An exposed patch of leucine, isoleucine and valine invites a nonpolar partner, but when backbone amides, histidines and charged groups lie among those residues, a binder must also replace the hydrogen bonds they made with water. This site on the large ribosomal subunit protein bL25 from Planctomycetaceae posed that problem for a 68-residue helical minibinder. All structures and binding effects described here were predicted by computation, and none was measured in a laboratory.

Target sequence: MSTIEKIEAQARTVQGTTASRRLRTEGIVPGNLYGHKKGAVCIQLQGEVVHALIKDGAKVVDLEVDGEGETALLRDVQWDTFSKHILHVDFLRVDPNERVQVEIPVILRGTSPGVLAGGLLDHQMHALEIECLAVEIPDSIQVRIGSVNIGDAIHVSDLEDLPRGVKVISPEDSVVVQVTEAVKEEEPAADDEAAGEEGAAEGGEAPASE

Starting binder: SLSLRELDERYREFQRLYRRGASPEELIRFTEMYIAAIRRMPAGMVPEPVRQNYLEQMEQNLRALRQQ

Predicted structure:
């Protein structure tokens, strides 16, 4: 069972968009380290390290900047338009015993009897906002769907077996997942077609010249 | 992340097709293409458990659709 990964980064003094583009062509991702009322530090790190963090779902890391380590939360990853390259990363300084608010993925487990009966699984909340200690951030919130029939839903208030120390911030009455009937919807009611506005404008079209 | 958003957007597109009364064949074809895209996704785009969860969800729906 691994805990907090140690990753290496370097402080950078480069400024502007052009310098950042050059770094990316070399496989280096620019980023920031901020928080705790300290000045923001511009950093850079290997792109493969960032991809490994994302693959593992790591949130909190032991970030070493020029040999000086501190605990940081991977706050945001900026991707290019086609989601092929990482443009920038943001790290937030945290104390290990500090409570933080994070968004954690919801993982559905089991097989819904509603789906076996021909219903469709509708996963409305893919992530939950939670508050917990930085060192106790879970990788995921697991939700068992073995009791969900067609027409049933699991709300945030119904969640069981939450990791210890986790407080859910997401609204309690929100639907996390439900199973709906596989009944086709009828065609949309388009009776108030676009003709209504045209009719008002056309009121002057019957001039007396007839 | 943006990649996670793209996965979510495609999932919501399935929901829109379903609500508009798309045929079972259309929904099956969309679901099959989406599953194939998830399987080909490069490592490091999203957390691996998230990728597996989307895959499992779509596979369950595909089974349900094929039984209609």
């Amino acid at each position: 069972m691994s805990t907090i990964e140690k990753i290496e980064a370097q402080a950078r003094t480069v400024q502007g968009t052009t310098a950042s583009r050059r770094l990316r062509t070399e496989g280096i991702v620019p980023g920031n380290l901020y928080g705790h009322k300290k000045g923001a530090v511009c950093i850079q790190l290997q792109g493969e390290v960032v991809h490994a963090l994302i693959k593992d779902g790591a949130k909190v890391v032991d970030l070493e900047v020029d040999g000086e380590g501190e605990t940081a939360l991977l706050r945001d990853v900026q991707w290019d338009t086609f989601s092929k390259h990482i443009l920038h990363v943001d790290f937030l300084r945290v104390d290990p015993n500090e409570r933080v608010q994070v968004e954690i993925p919801v993982i559905l487990r089991g097989t819904s009897p509603g789906v076996l009966a021909g219903g469709l699984l509708d996963h409305q909340m893919h992530a939950l906002e939670i508050e917990c200690l930085a060192v106790e951030i879970p990788d995921s919130i697991q939700v068992r769907i073995g009791s969900v029939n067609i027409g049933d839903a699991i709300h945030v208030s119904d969640l069981e077996d939450l990791p210890r120390g986790v407080k859910v911030i997401s609204p309690e009455d929100s639907v996390v997942v439900q199973v709906t009937e596989a009944v086709k919807e009828e065609e949309p009611a388009a009776d108030d077609e676009a003709a209504g506005e045209e009719g008002a404008a056309e009121g002057g079209e019957a001039p007396a010249s007839e | 992340s943006l990649s996670l958003r793209e996965l979510d957007e495609r999932y919501r597109e399935f929901q829109r097709l379903y609500r508009r009364g798309a045929s079972p064949e259309e929904l099956i074809r969309f679901t099959e293409m989406y599953i194939a895209a998830i399987r080909r996704m490069p490592a490091g785009m999203v957390p691996e458990p998230v990728r597996q969860n989307y895959l499992e969800q779509m596979e369950q729906n595909l089974r349900a659709l094929r039984q209609q």

Each candidate added one mutation to the incumbent, the best design so far, and was carried forward only if predicted to be better.

The first mutation, A22→L, enlarged a binder loop residue that had no stable contact with the target. The variant was predicted to bind less strongly. Leucine found no partner either, while the binder shifted and its Y11, Q15 and Y18 lost hydrogen bonds to the target, suggesting an indirect effect through the loop's shape.

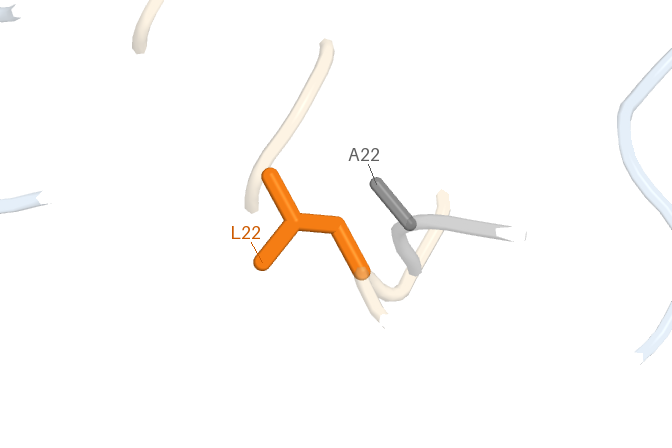
A22→L is shown with the old binder laid onto the new pose, the old side chain gray and the new one orange; target residues, blue elsewhere, are too distant to draw. Dashes in these pictures mark polar contacts in a single prediction; the discussion ignores those that don't recur across predictions.

E48→D shortened an acid in binder helix 3 whose backbone hydrogen-bonded to that of target K55. With it installed, the binder was predicted to be equivalent. Aspartate kept the bond and added packing and a salt bridge with K55, but binder M45 lost touch with target S83. An exposed salt bridge may have been worth little in competition with water.

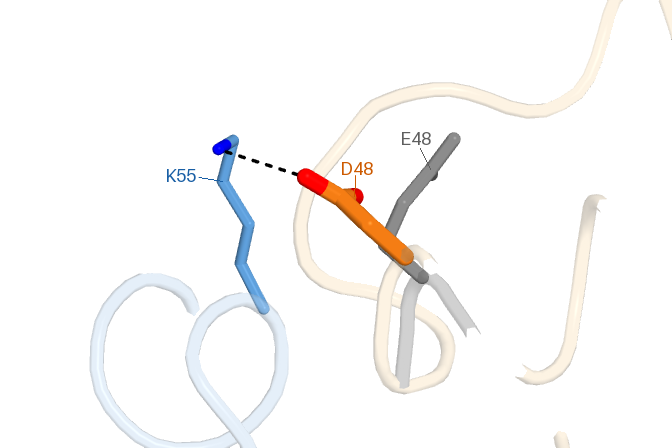
E48→D is shown beside target K55.

G21→Y placed an aromatic ring at a binder loop position with no lasting target contact. It was computed to impair binding. Tyrosine did not engage the target, the pose moved, and binder Y11 lost its hydrogen bonds to target L121 and H123 and its packing against the latter. The loop may have needed glycine's backbone freedom.

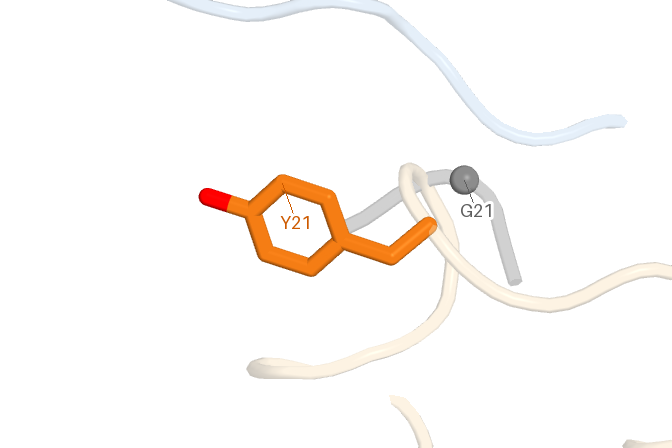
G21→Y is shown with the old binder laid onto the new pose and no target residue in range.

P47→S replaced a binder loop proline that rested against target G57. The variant was expected to bind about as well as the incumbent. Serine made no steady contact, and the binder repositioned, losing some hydrogen bonds while its L4 reached target P105 and A127 and its D8 bonded to the backbone of target H126. Gains and losses plausibly cancelled.

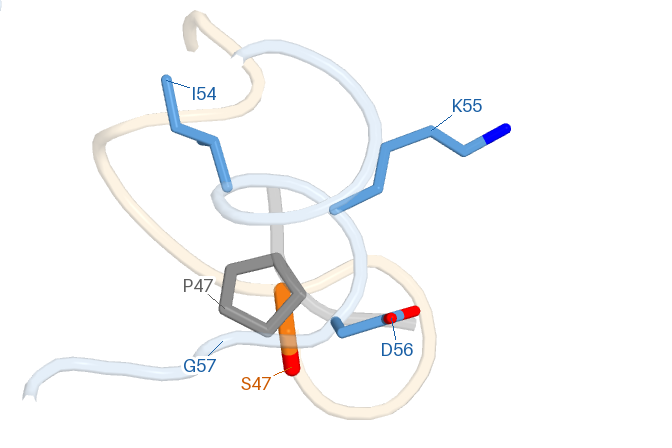
P47→S is shown with target I54, K55, D56 and G57.

Q57→E put a charge on a binder helix 3 residue that lay against target L108, L121 and H123 and hydrogen-bonded to that histidine. The variant was predicted to bind more strongly, and it became the incumbent. Glutamate made the same contacts, so these alone did not explain the gain. A carboxylate may have been a better hydrogen-bond acceptor for the histidine than a neutral amide.

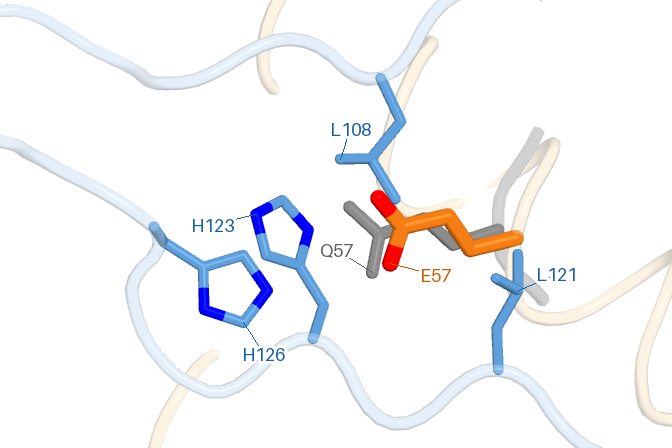
Q57→E is shown among target L108, L121, H123 and H126.

On that background, N61→R altered a binder helix 3 residue that touched target L120 and L121 and bonded to the L121 backbone. With arginine installed, the binder was predicted to be far inferior. Of those contacts, only the packing with L120 survived, and the pose shifted. A long, charged side chain apparently fitted poorly where a compact amide had reached the backbone beside the leucines.

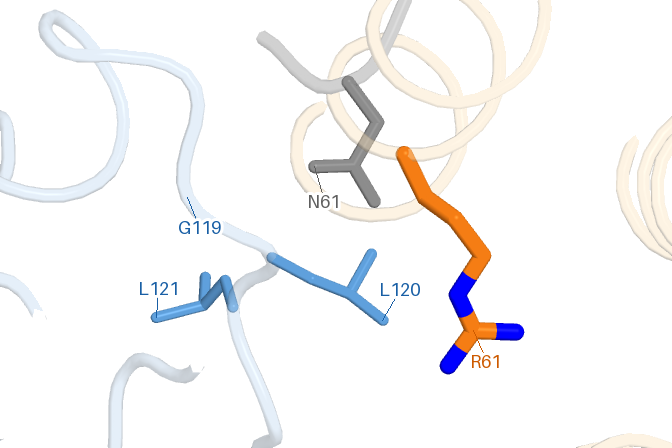
N61→R is shown with target G119, L120 and L121.

Q68→M changed the binder's C-terminal residue, which leaned on target A182 and V183. It made no real difference to predicted binding. Methionine touched the same residues, suggesting that extra hydrophobicity bought little at the chain's end.

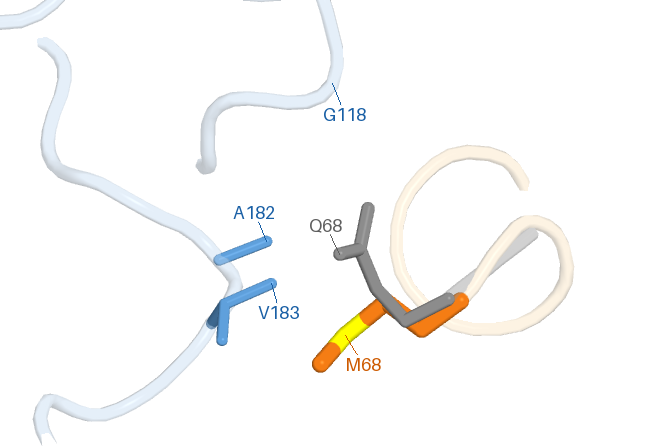
Q68→M is shown with target G118, A182 and V183.

Y18→R replaced a ring in binder helix 1 that contacted target L120, E181, V183 and K184 and bonded to the E181 backbone. The variant was expected to match the incumbent. In a shifted pose, arginine retained the L120 contact and the backbone bond and added a hydrogen bond to target T180, perhaps offsetting the lost packing.

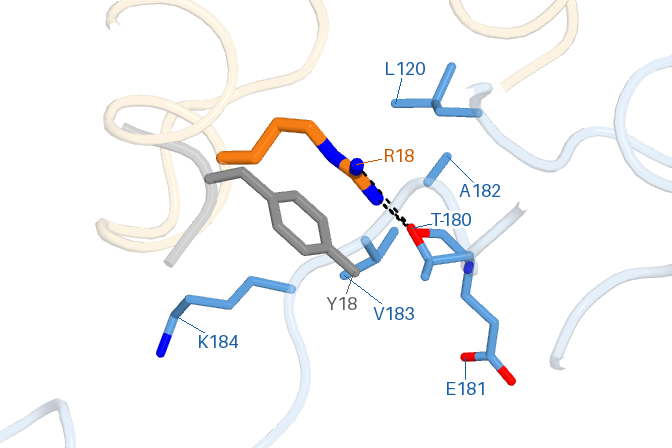
Y18→R is shown with target L120 and T180 through K184.

R19→W changed the next binder residue, whose backbone hydrogen-bonded to target K184. This candidate was predicted to bind about as strongly. Tryptophan lay against K184 and the hydrogen bond disappeared, seemingly an even trade.

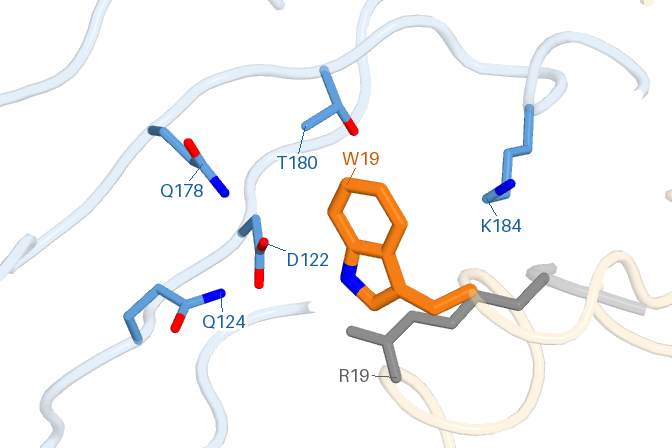
R19→W is shown with target D122, Q124, Q178, T180 and K184.

L2→K introduced a charge near the binder's N-terminus, where leucine only grazed target W79 and S83. With it installed, the binder was predicted to be inferior. Lysine held no contact, the pose moved, and binder G44 lost its bond to target H51. Leucine may have helped seat the binder, though such faint contacts left the cause unclear.

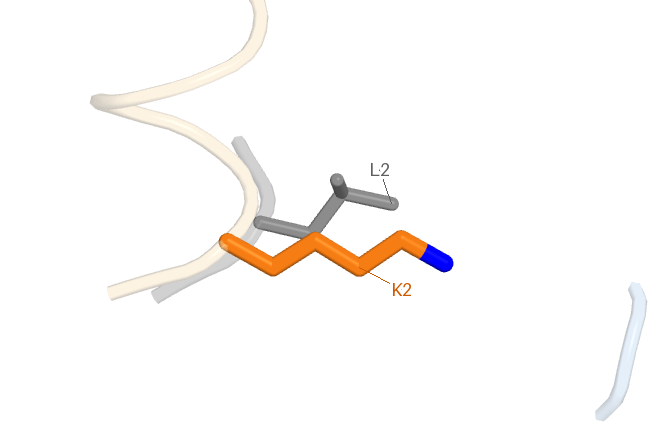
L2→K is shown with the old binder laid onto the new pose and no target residue near enough to draw.

S1→T added a methyl group to the binder's first residue, which touched and hydrogen-bonded to target W79. It left modelled binding about the same. Threonine merely brushed target F82 and S83, so serine's contacts appeared dispensable.

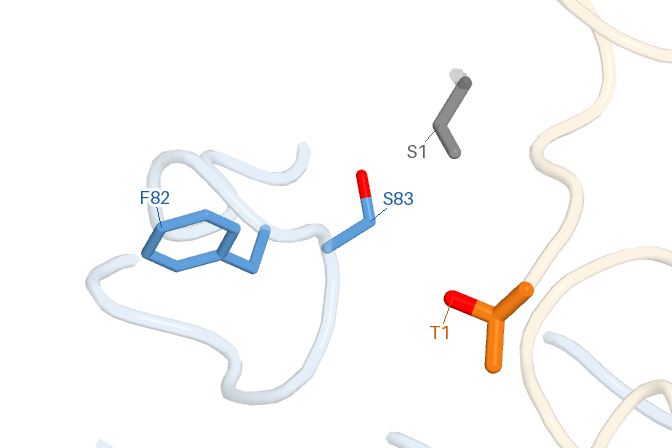
S1→T is shown near target F82 and S83, with the old binder laid onto the new pose.

V46→T swapped a methyl for a hydroxyl in a binder loop residue that skimmed target I54 and K55. The variant was expected to bind as well as the incumbent. Although the pose shifted, threonine made the same light contacts, and its similar shape presumably sufficed.

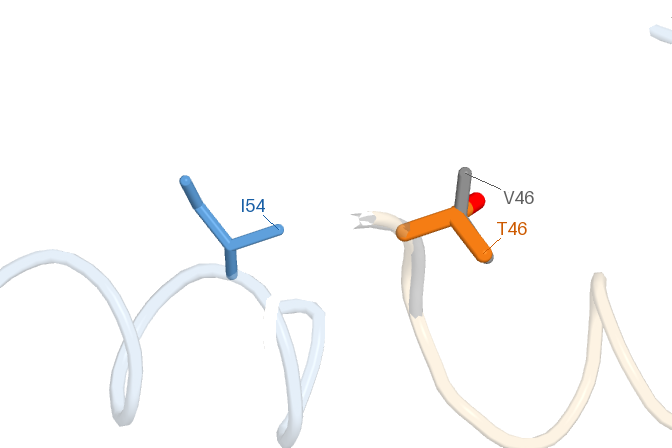
V46→T is shown beside target I54.

G44→Y added a side chain to a binder loop residue whose backbone bonded to target H51. The variant was predicted to bind less strongly. Tyrosine packed against H51, but the hydrogen bond vanished and the binder moved. Glycine's small size had likely allowed the backbone to approach closely.

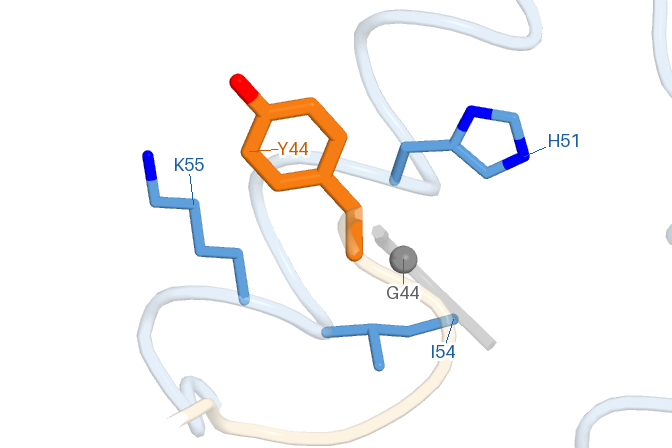
G44→Y is shown with target H51, I54 and K55.

E57→K reversed the charge of the binder glutamate that sat against target L108, L121 and H123 and bonded to the histidine. With lysine installed, the binder was predicted to be inferior. In an altered pose, lysine still touched the leucines but left H123 and bonded to the backbone of target G110. Together with Q57→E, this suggested that the position favored an acceptor for the histidine, preferably a negatively charged one.

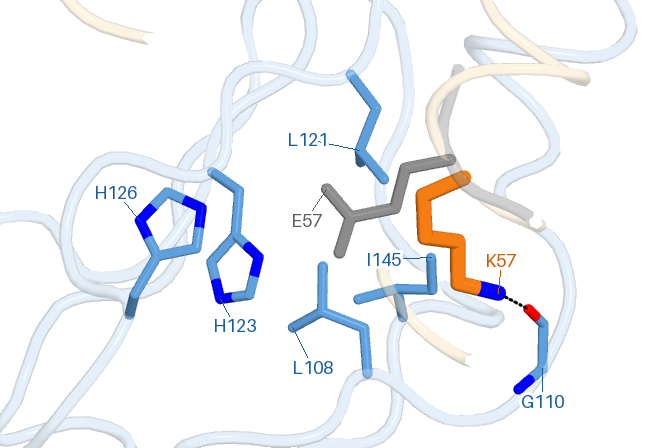
E57→K is shown with target L108, G110, L121, H123, H126 and I145.

N61→Q lengthened by one methylene the binder amide that contacted target L120 and L121 and bonded to the L121 backbone. It was predicted to improve binding, and it joined Q57→E in the incumbent. Glutamine stayed against the leucines, reached target V115 and bonded instead to the backbone of target G119. As the pose adjusted, binder Y18 moved its hydrogen bond from target E181 to G118. Unlike arginine, glutamine offered extra reach while remaining a neutral amide, which may explain their opposite outcomes.

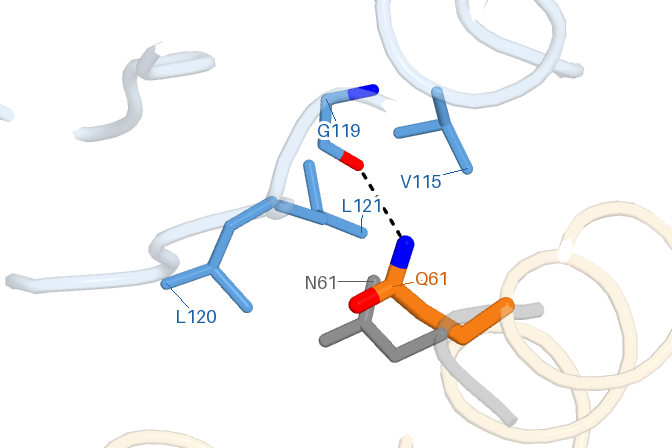
N61→Q is shown with target V115, G119, L120 and L121.

Q15→M removed an amide in binder helix 1 that touched target L120 and hydrogen-bonded to target D122. The variant was expected to bind less tightly than the incumbent. Methionine packed against both but could not supply the bond, and binder Q61 lost contact with target V115. Covering an aspartate without offering it a donor was plausibly costly.

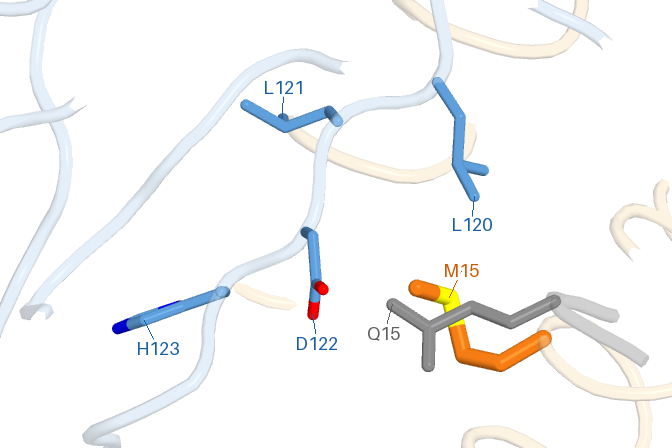
Q15→M is shown with target L120, L121, D122 and H123.

N53→L put a similarly sized hydrocarbon in binder helix 3, where asparagine rested on target I107 and bonded to the backbone of target L108. The variant was predicted to bind far less strongly. It could not be placed reliably on the target, so there were no new contacts to interpret. Leucine's side chain cannot form that hydrogen bond, which may have been an important anchor.

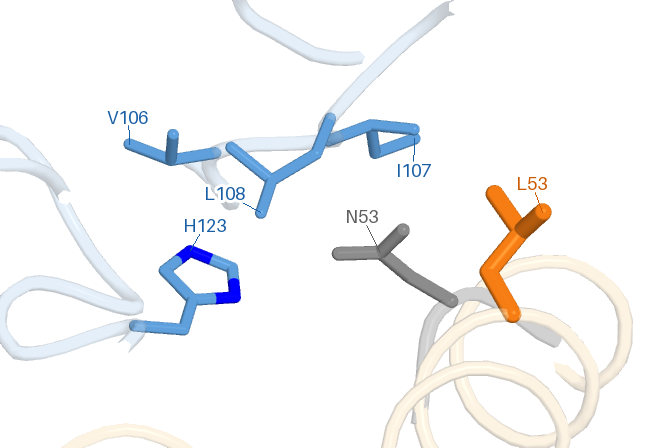
N53→L is shown with target V106, I107, L108 and H123.

The best design overall carried Q57→E and N61→Q. It was predicted to bind far better than the starting binder, and its interface was modelled with confidence.

Final binder: SLSLRELDERYREFQRLYRRGASPEELIRFTEMYIAAIRRMPAGMVPEPVRQNYLEEMEQQLRALRQQ

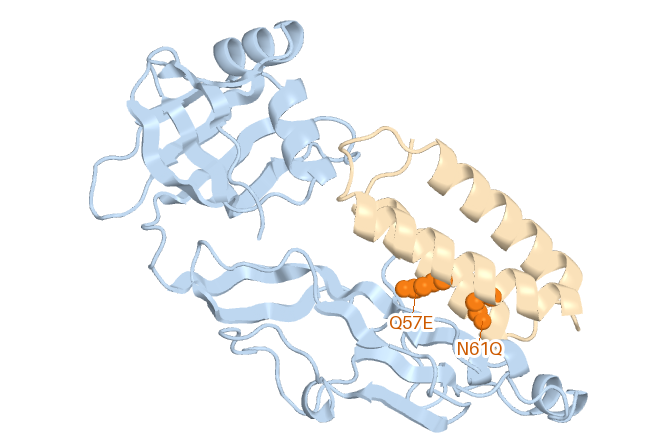
The final complex is shown with the target pale blue, the binder pale orange and the side chains from Q57→E and N61→Q as orange spheres.

The predictions favored a binder whose polar side chains lay against the target's nonpolar residues while hydrogen-bonding at their tips. On binder helix 3, that meant asparagine at 53 for the target's L108 backbone, glutamate at 57 for target H123, and glutamine at 61 for target V115 and G119. On helix 1, it meant a donor at 15 for target D122. Binder Y11 and F14 also covered target H123 and L120, respectively, though neither was mutated.

The predictions disfavored replacing the amides at binder positions 15 and 53 with nonpolar groups, placing long cations at 2, 57 or 61, and adding bulk at G44, G21 or A22, even though the last two made no stable target contact. Positions 1, 18, 19, 46, 47, 48 and 68 tolerated the mutations tried without predicted gain, so a new contact alone was no assurance of a better design.